# Side-chain replacements in a minibinder against GldC

The target was the gliding motility protein GldC from Flavobacteriales, in a sequence that may represent a single domain. The site was a set of β-strands and neighboring loops, with a mix of hydrophobic, polar and charged side chains.

Target sequence: MKDEITKETTITLKVGLDENQVPVDMHWNASDGGGNGKCKAFMLSIWDEVDENTMRIDLWNKEMSVYDMQRFFHQTLLTMSDTFKNATGQENISNDIRKFADEFAKKTELLG

Starting minibinder, 63 residues: SKKGRYVEFRLYLFEVSEEFARERLEELVPELKEEGFEVKVRPFPRPDGNVRVWVFAIRITDE

Predicted starting complex, target first:
């Protein structure tokens, strides 16, 4: 490794498939003490500047329940609202996303 | 004695000068291909003169 590269992050996602090509075993790893573990789902969004398009990789295993998926989407919506505010400063639009996340949680009965 | 088919995704992210990005990629990409990965590289020039580089690598293995 060259001395100038002091911040290189590697994320590894390893997905075991069954005979029908369905995920059954999912692991993640992040370099530099970022952790590792088993997971039931991931959603990856990458803005490809060359194509000006969002590349998506979304996978989940057989153990990911509907309830787990609903929680996953709800938390993702909330995090996206924060990211949008931090990246753009457009608090009104960020709040609109958060309001939808609240509505999502209510309609899926996550809040009880 | 675990057996099965695995898909492995590796994503590298770094932001350095163009010269060091080129040097790292000349080392990294062949290493990944040697390990059996298909590799896609996406460099993004930054206003400060650095380059932000994403490297996407995927391979399918049987165990």
């Amino acid at each position: 490794m060259k001395d100038e590269i002091t911040k290189e992050t590697t994320i590894t996602l390893k997905v075991g498939l069954d005979e029908n090509q369905v995920p059954v075993d999912m692991h993640w790893n992040a370099s530099d003490g970022g952790g590792n573990g088993k997971c039931k789902a991931f959603m990856l969004s990458i803005w490809d500047e060359v194509d000006e398009n969002t590349m998506r990789i979304d996978l989940w295993n057989k153990e990911m329940s509907v309830y787990d998926m609903q929680r996953f989407f709800h938390q993702t919506l909330l995090t996206m609202s924060d990211t949008f505010k931090n990246a753009t400063g457009q608090e009104n639009i960020s709040n609109d996303i958060r309001k939808f996340a609240d509505e999502f949680a209510k309609k899926t009965e996550l809040l009880g | 004695s675990k057996k099965g088919r695995y898909v492995e995704f590796r994503l590298y992210l770094f932001e350095v000068s163009e010269e060091f990005a080129r040097e790292r990629l000349e080392e990294l990409v062949p290493e990944l291909k040697e390990e059996g990965f298909e590799v896609k590289v996406r460099p993004f020039p930054r206003p400060d003169g650095n380059v932000r580089v994403w490297v996407f690598a995927i391979r399918i293995t049987d165990e």

All structures and binding outcomes here were predicted in silico, with designs ranked by a model's score for the interface. Each mutant was made from the best design so far and compared with it. Residues belong to the binder unless marked as the target's.

## Valine for Leu11, tyrosine for Arg24

The first mutant had valine in place of Leu11, in the first strand, and tyrosine in place of Arg24, in the helix. The starting design could not be placed reliably on GldC, so its contacts were unknown. The pair was inferior by the score. Its placement was also uncertain, leaving no structural explanation.

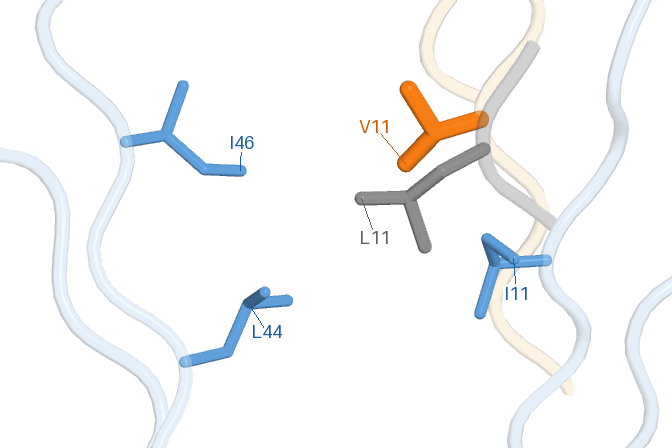
Valine (orange) in place of Leu11 (gray), with target Ile11, Leu44 and Ile46 in blue. Throughout, dashed lines are the polar contacts of just the one model drawn; the text goes by what most predictions agree on, which may be fewer bonds.

## Methionine for Val7, lysine for Arg42

Next came methionine in place of Val7 and lysine in place of Arg42, in the first and second strands, neither with known partners. These replacements were predicted to weaken binding. Methionine favors strands less than valine does, but no dependable complex emerged to show whether that mattered.

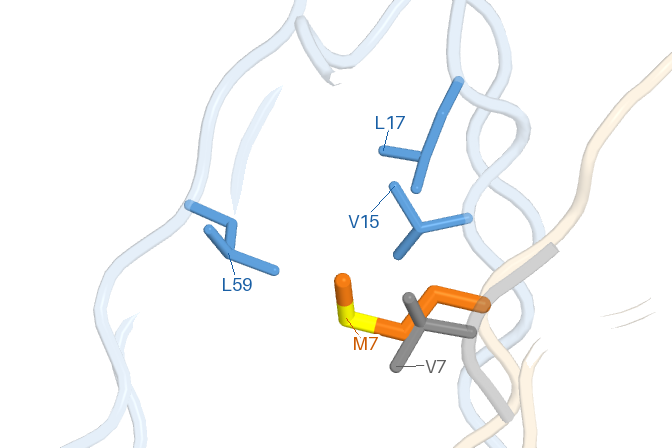
Methionine in place of Val7, with target Val15, Leu17 and Leu59.

## Asparagine for Phe44, aspartate for Glu63

This mutant put asparagine in place of Phe44, in the second strand, and aspartate in place of Glu63, at the chain's end. Predicted binding was essentially unchanged, and the starting design stayed. The mutant did settle into a defined position, where Asn44 rested against target Glu49 and hydrogen-bonded to it, while Asp63 found no lasting partner.

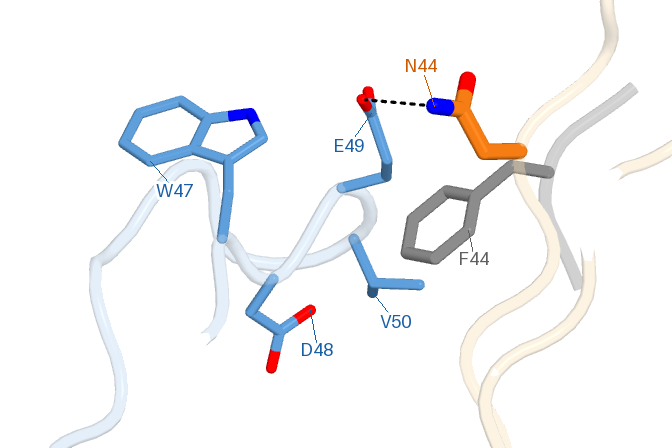
Asparagine in place of Phe44, with target Trp47, Asp48, Glu49 and Val50.

## Lysine for Leu11, glutamate for Phe20

Lysine in place of Leu11 and glutamate in place of the helix residue Phe20 charged two hydrophobic positions whose contacts were still unknown. By the score, the result was inferior. Losing nonpolar surface may have harmed the fold or the interface, though the modelled complex was too uncertain to tell.

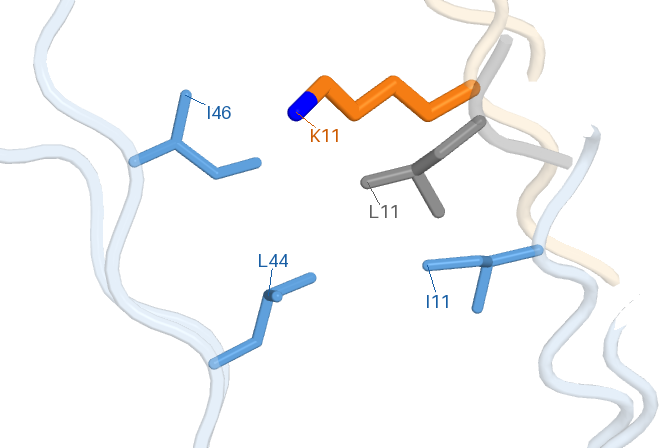
Lysine in place of Leu11, with target Ile11, Leu44 and Ile46.

## Methionine for Phe9, lysine for Arg24

Methionine in place of Phe9, in the first strand, and lysine in place of Arg24 preserved hydrophobicity and positive charge, respectively. The model predicted weaker binding. With neither version reliably positioned, contacts could not say why.

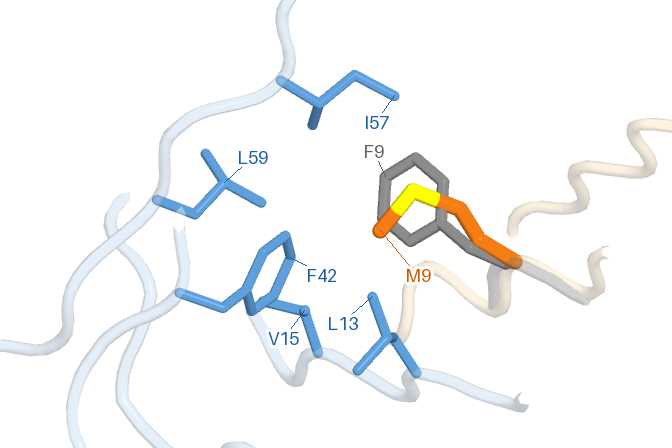
Methionine in place of Phe9, with target Leu13, Val15, Phe42, Ile57 and Leu59.

## Arginine for Gly4

Arginine went in place of Gly4, a loop residue just before the first strand that had no side chain to offer the target. This single replacement was predicted to strengthen binding greatly, and the mutant became the best design so far.

The binder now had a well-defined position, with Arg4 lying against target Gly16 and Val24. Arginine has a long hydrocarbon stem beneath its charged tip, and that reach probably helped anchor this end of the strand.

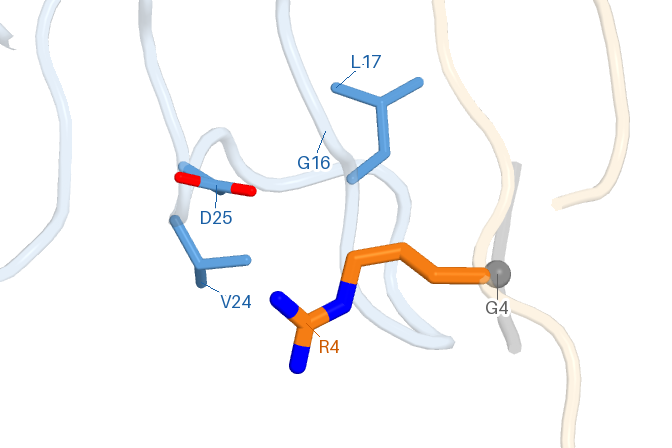
Arginine in place of Gly4, with target Gly16, Leu17, Val24 and Asp25.

## Tyrosine for Arg10, leucine for Phe20

Arg10, in the first strand, leaned on target Thr10, while Phe20 grazed target Ile5. With tyrosine in place of Arg10 and leucine in place of Phe20, the design was far inferior by the score. It no longer docked convincingly, and either replacement could have been responsible.

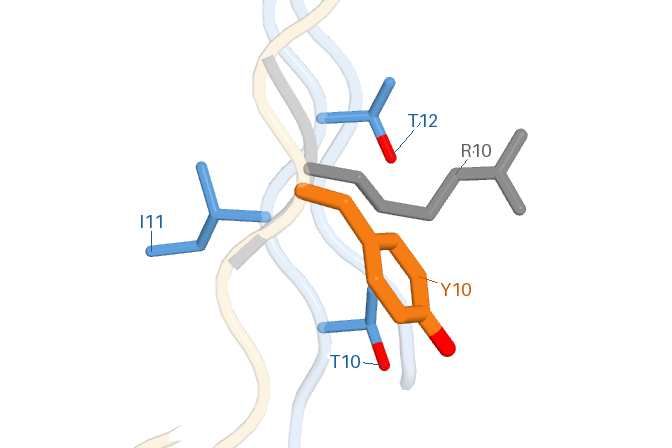
Tyrosine in place of Arg10, with target Thr10, Ile11 and Thr12.

## Alanine for Val16, arginine for Glu23

Alanine went in place of Val16, which brushed target Thr6 from the end of the first strand, and arginine in place of Glu23, a helix residue with no consistent target contact. The mutant was superior by the score, and both replacements were carried forward. Ala16 still only brushed target Thr6 and Arg23 gained no partner, so the contacts did not explain the improvement.

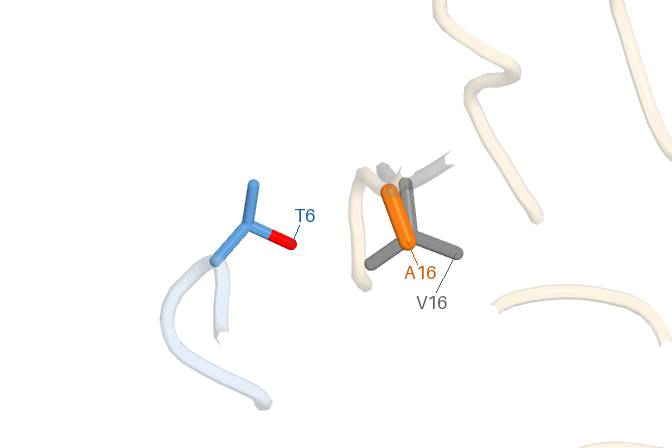
Alanine in place of Val16, with target Thr6.

## Proline for Arg10

In the best design so far, Arg10 lay against target Thr12. Proline in place of Arg10 was predicted to weaken binding sharply, and the complex became uncertain. Proline lacks an amide hydrogen and restricts the backbone, so it probably distorted the strand. Losing arginine itself may also have mattered, as the earlier tyrosine mutant hinted.

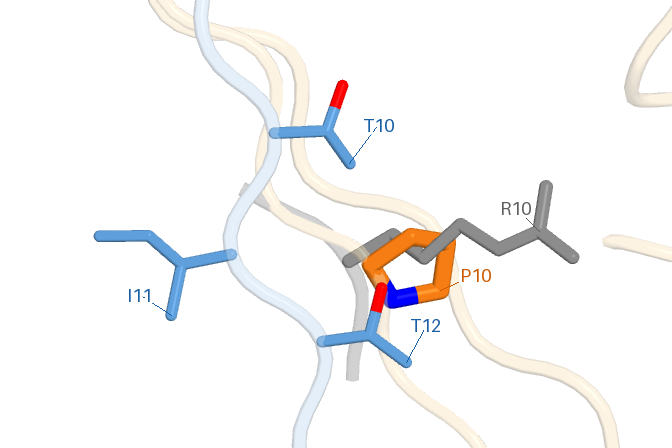
Proline in place of Arg10, with target Thr10, Ile11 and Thr12.

## Phenylalanine for Arg4, tryptophan for Arg46

Phenylalanine went in place of Arg4, which contacted target Gly16, Leu17 and Val24, and tryptophan in place of Arg46, a second-strand residue without a regular target partner. This pair proved far inferior by the score.

Phe4 only skimmed target Leu17 and Asp18, and Trp46 stayed unengaged. Glu15 gained a backbone hydrogen bond to target Thr6, but Glu8 lost target Lys14 and Tyr12 lost target Glu8. A loosened anchor at position 4 was the likeliest cause, though tryptophan could have contributed.

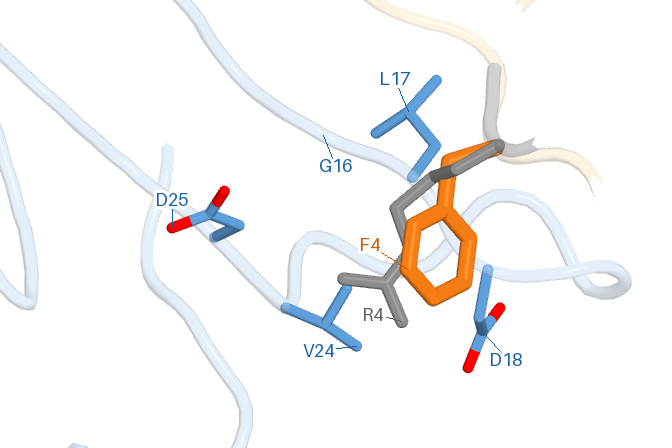
Phenylalanine in place of Arg4, with target Gly16, Leu17, Asp18 and Val24.

## Proline for Ser17, lysine for Phe44

Proline went in place of Ser17, a loop residue with no persistent target contact, and lysine in place of Phe44, which sat against target Glu49 and Val50. Together they were predicted to strengthen binding, and both were kept.

Pro17 lightly touched target Glu4, and Lys44 rested on target Glu49. Arg42 gained a salt bridge to target Asp51, while Trp54 met target Ile46. Lysine plausibly suited this acidic target loop, and proline may have stiffened its own loop, but their effects were not separated.

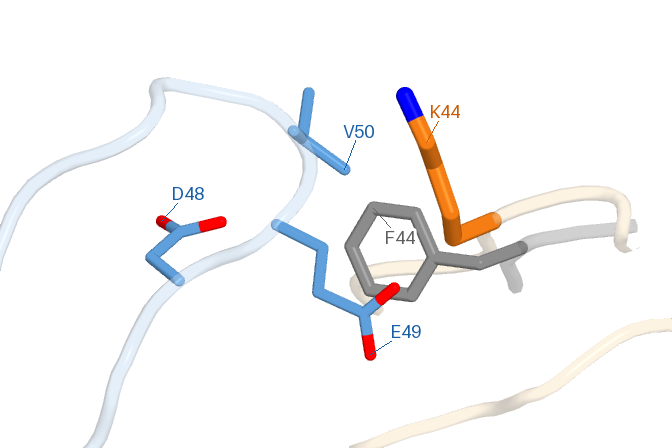
Lysine in place of Phe44, with target Asp48, Glu49 and Val50.

## Glutamate for Phe20, phenylalanine for Lys44

Phe20 lay against target Glu4, and Lys44 against target Glu49. Glutamate in place of Phe20, with phenylalanine in place of Lys44, gave a design far inferior by the score. Both positions kept their partners, and Phe9 even added target Phe42. Electrostatics offered a likely reason: the mutant put a negative charge beside one target glutamate and removed a positive charge beside another.

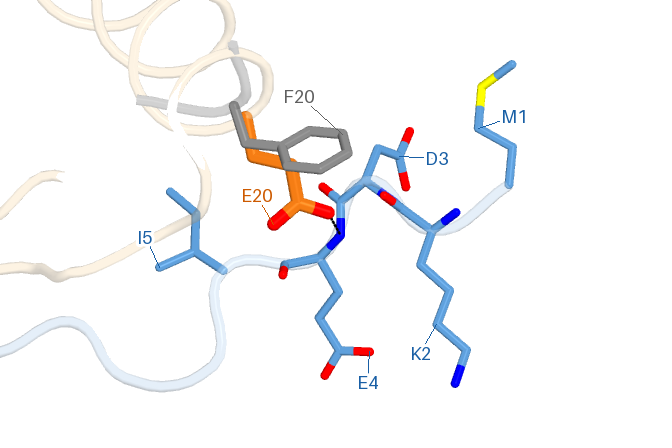
Glutamate in place of Phe20, with target Asp3, Glu4 and Ile5.

## Serine for Glu8, leucine for Phe56

Serine went in place of Glu8, which contacted target Thr12 and Lys14 from the first strand, and leucine in place of Phe56, which covered target Ile46 and Met55 from the third. Binding was predicted to weaken.

Ser8 scarcely reached target Leu13 and Lys14, and Leu56 retained only target Met55. Trp54 picked up target Asp48 and Met55, but Tyr6 lost target Val15, and the salt bridge from Arg52 to target Glu49 disappeared. The smaller side chains probably left the interface less well filled.

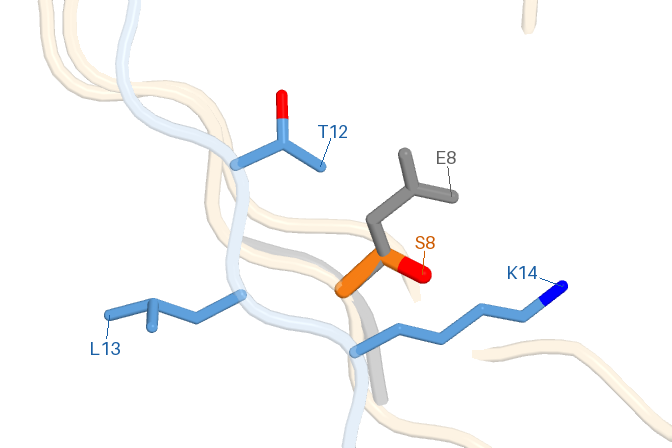
Serine in place of Glu8, with target Thr12, Leu13 and Lys14.

## Isoleucine for Phe9, leucine for Phe56

Leucine in place of Phe56 was tried again, now with isoleucine in place of Phe9. Phe9 had nestled among target Leu13, Ile57 and Leu59, sharing a backbone hydrogen bond with the first. The mutant was about level by the score and was not adopted.

Ile9 kept the backbone bond and contacted target Phe42 and Ile57, while Leu56 only grazed target Ile46 and Met55. Lys40 gained target Met55, and Trp54 gained target Asp48. These contacts may have offset three lost links: Tyr6 to target Asp25, Glu8 to target Lys14, and Arg52 to target Glu49. The result also cast suspicion on serine in the previous mutant.

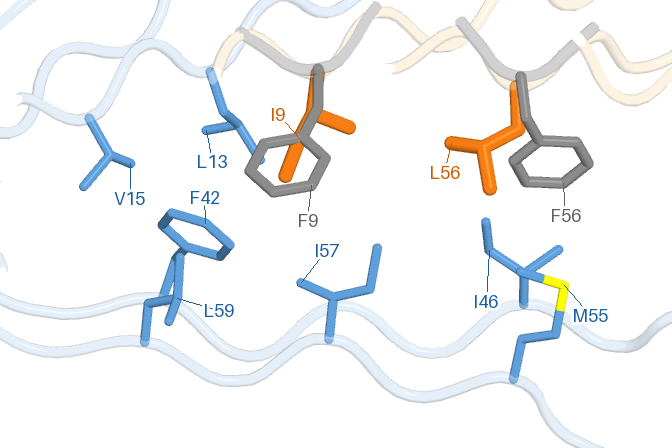
Isoleucine in place of Phe9 and leucine in place of Phe56, with target Leu13, Phe42, Ile46, Met55 and Ile57.

## Isoleucine for Glu63

The terminal Glu63 formed a salt bridge with target Lys14. Isoleucine in place of Glu63 was predicted to weaken binding substantially. Ile63 made only glancing contact with that lysine, and Glu8 lost its contact there too. The position appeared to need a negative charge, consistent with the unchanged ranking of the earlier aspartate mutant.

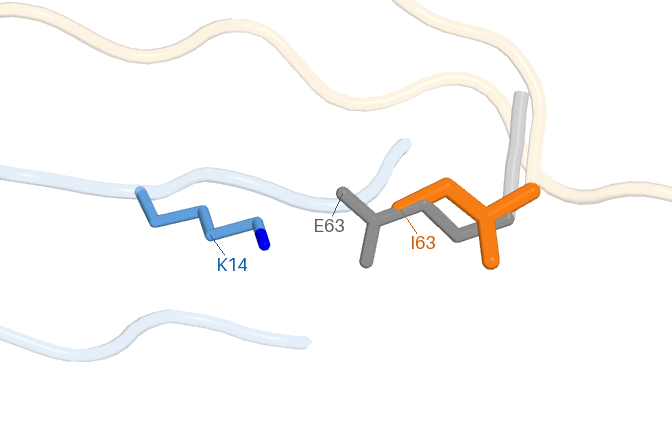
Isoleucine in place of Glu63, with target Lys14.

## Tyrosine for Phe14, arginine for Lys44

Tyrosine went in place of Phe14, a first-strand residue touching target Ile5 and Glu8, and arginine in place of Lys44, beside target Glu49. The pair came out inferior by the score. Tyr14 kept both partners, Arg44 added target Val50 and a salt bridge to target Glu49, and Phe9 reached target Phe42. These richer contacts did not account for the decline.

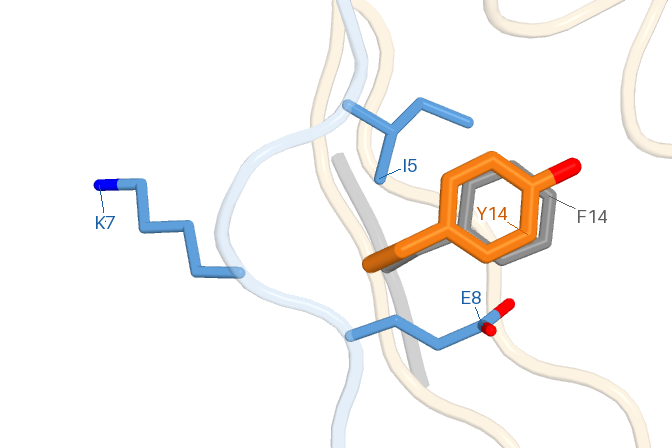
Tyrosine in place of Phe14, with target Ile5, Lys7 and Glu8.

## Isoleucine for Tyr6, tyrosine for Ala16

Tyr6, in the first strand, spanned target Lys14, Val15 and Gly16 and hydrogen-bonded to target Asp25, while Ala16 now sat against target Ile5. Isoleucine in place of Tyr6 and tyrosine in place of Ala16 were predicted to weaken binding.

Ile6 held only target Lys14, and Tyr16 skimmed target Thr6 and Glu8. Arg4 traded target Gly16 for a salt bridge with target Asp25, and Glu63 lost its bridge to target Lys14. Reduced coverage at position 6, excess bulk at 16, or both may have been the cause.

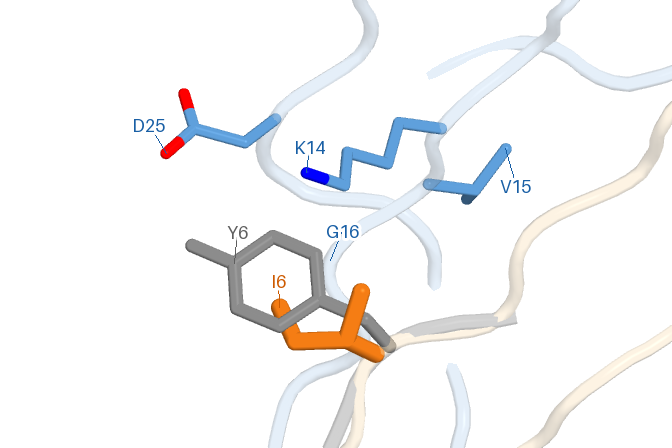
Isoleucine in place of Tyr6, with target Lys14, Val15, Gly16 and Asp25.

## Phenylalanine for Leu13, leucine for Trp54

Phenylalanine went in place of Leu13, whose backbone hydrogen-bonded to target Thr9 from the first strand, and leucine in place of Trp54, which pressed on target Ile46 from the third. The mutant was superior by the score and became the best design so far. Phe13 kept the backbone bond, and Leu54 hardly reached target Ile46. Better packing within the binder was possible, but the interface offered no clear explanation.

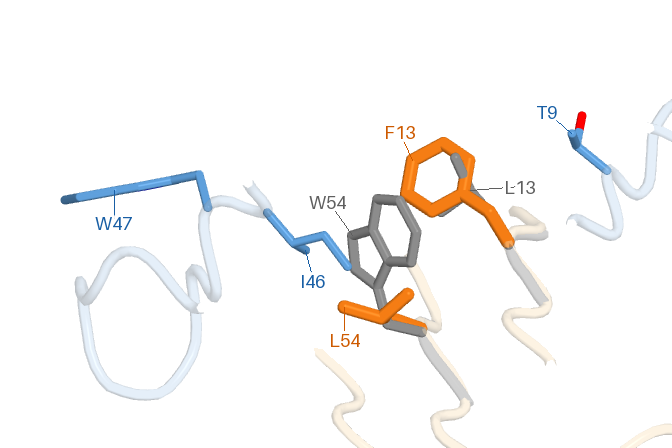
Phenylalanine in place of Leu13 and leucine in place of Trp54, with target Thr9, Ile46 and Trp47.

## Asparagine for Phe9

Asparagine went in place of Phe9, which still sat among target Leu13, Ile57 and Leu59. The model predicted much weaker binding. Asn9 preserved the backbone bond to target Leu13 but lost the side-chain packing. Arg4 gained a salt bridge to target Asp25 and Leu11 reached target Leu44, without making up the difference. A small polar amide was probably a poor match for this hydrophobic patch.

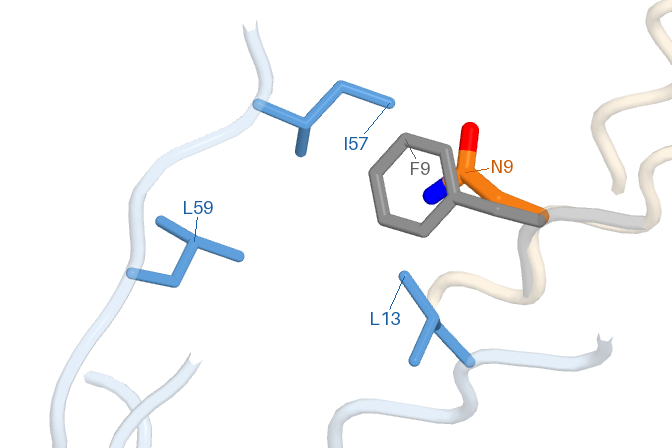
Asparagine in place of Phe9, with target Leu13, Ile57 and Leu59.

## The best design and what GldC favored

The overall best was the mutant that introduced Phe13 and Leu54, which also carried Arg4, Ala16, Pro17, Arg23 and Lys44. It was far superior to the start by the score, with a confidently predicted interface.

Final sequence: SKKRRYVEFRLYFFEAPEEFARRRLEELVPELKEEGFEVKVRPKPRPDGNVRVLVFAIRITDE

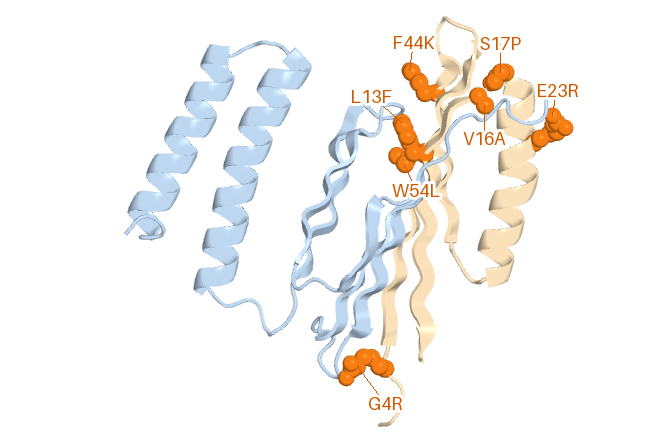
The whole final complex, with the target in pale blue, the binder in pale orange and side chains that differ from the start as orange spheres.

The predictions favored a binder that paired strand to strand with GldC. Arg5, Val7, Phe9, Leu11 and Phe13 made backbone hydrogen bonds to target Leu17, Val15, Leu13, Ile11 and Thr9, respectively. Hydrophobic side chains at 9, 11 and 56 covered the target's nonpolar strand surface, and aromatic rings at 6, 14 and 20 added packing. Shape may also have mattered at position 9, where the isoleucine mutant held level and the methionine mutant fell, each alongside a second replacement.

Around that strand, the predictions favored long arginine side chains at 4 and 10, and acidic residues at 63 and probably 8, beside target Lys14. Arg42, Lys44 and Arg52 supplied positive charge facing target Asp48, Glu49 and Asp51. The clearest things to avoid, each isolated by a single replacement, were glycine at 4, a small polar residue at 9, proline at 10 and a hydrophobic residue in place of the acid at 63.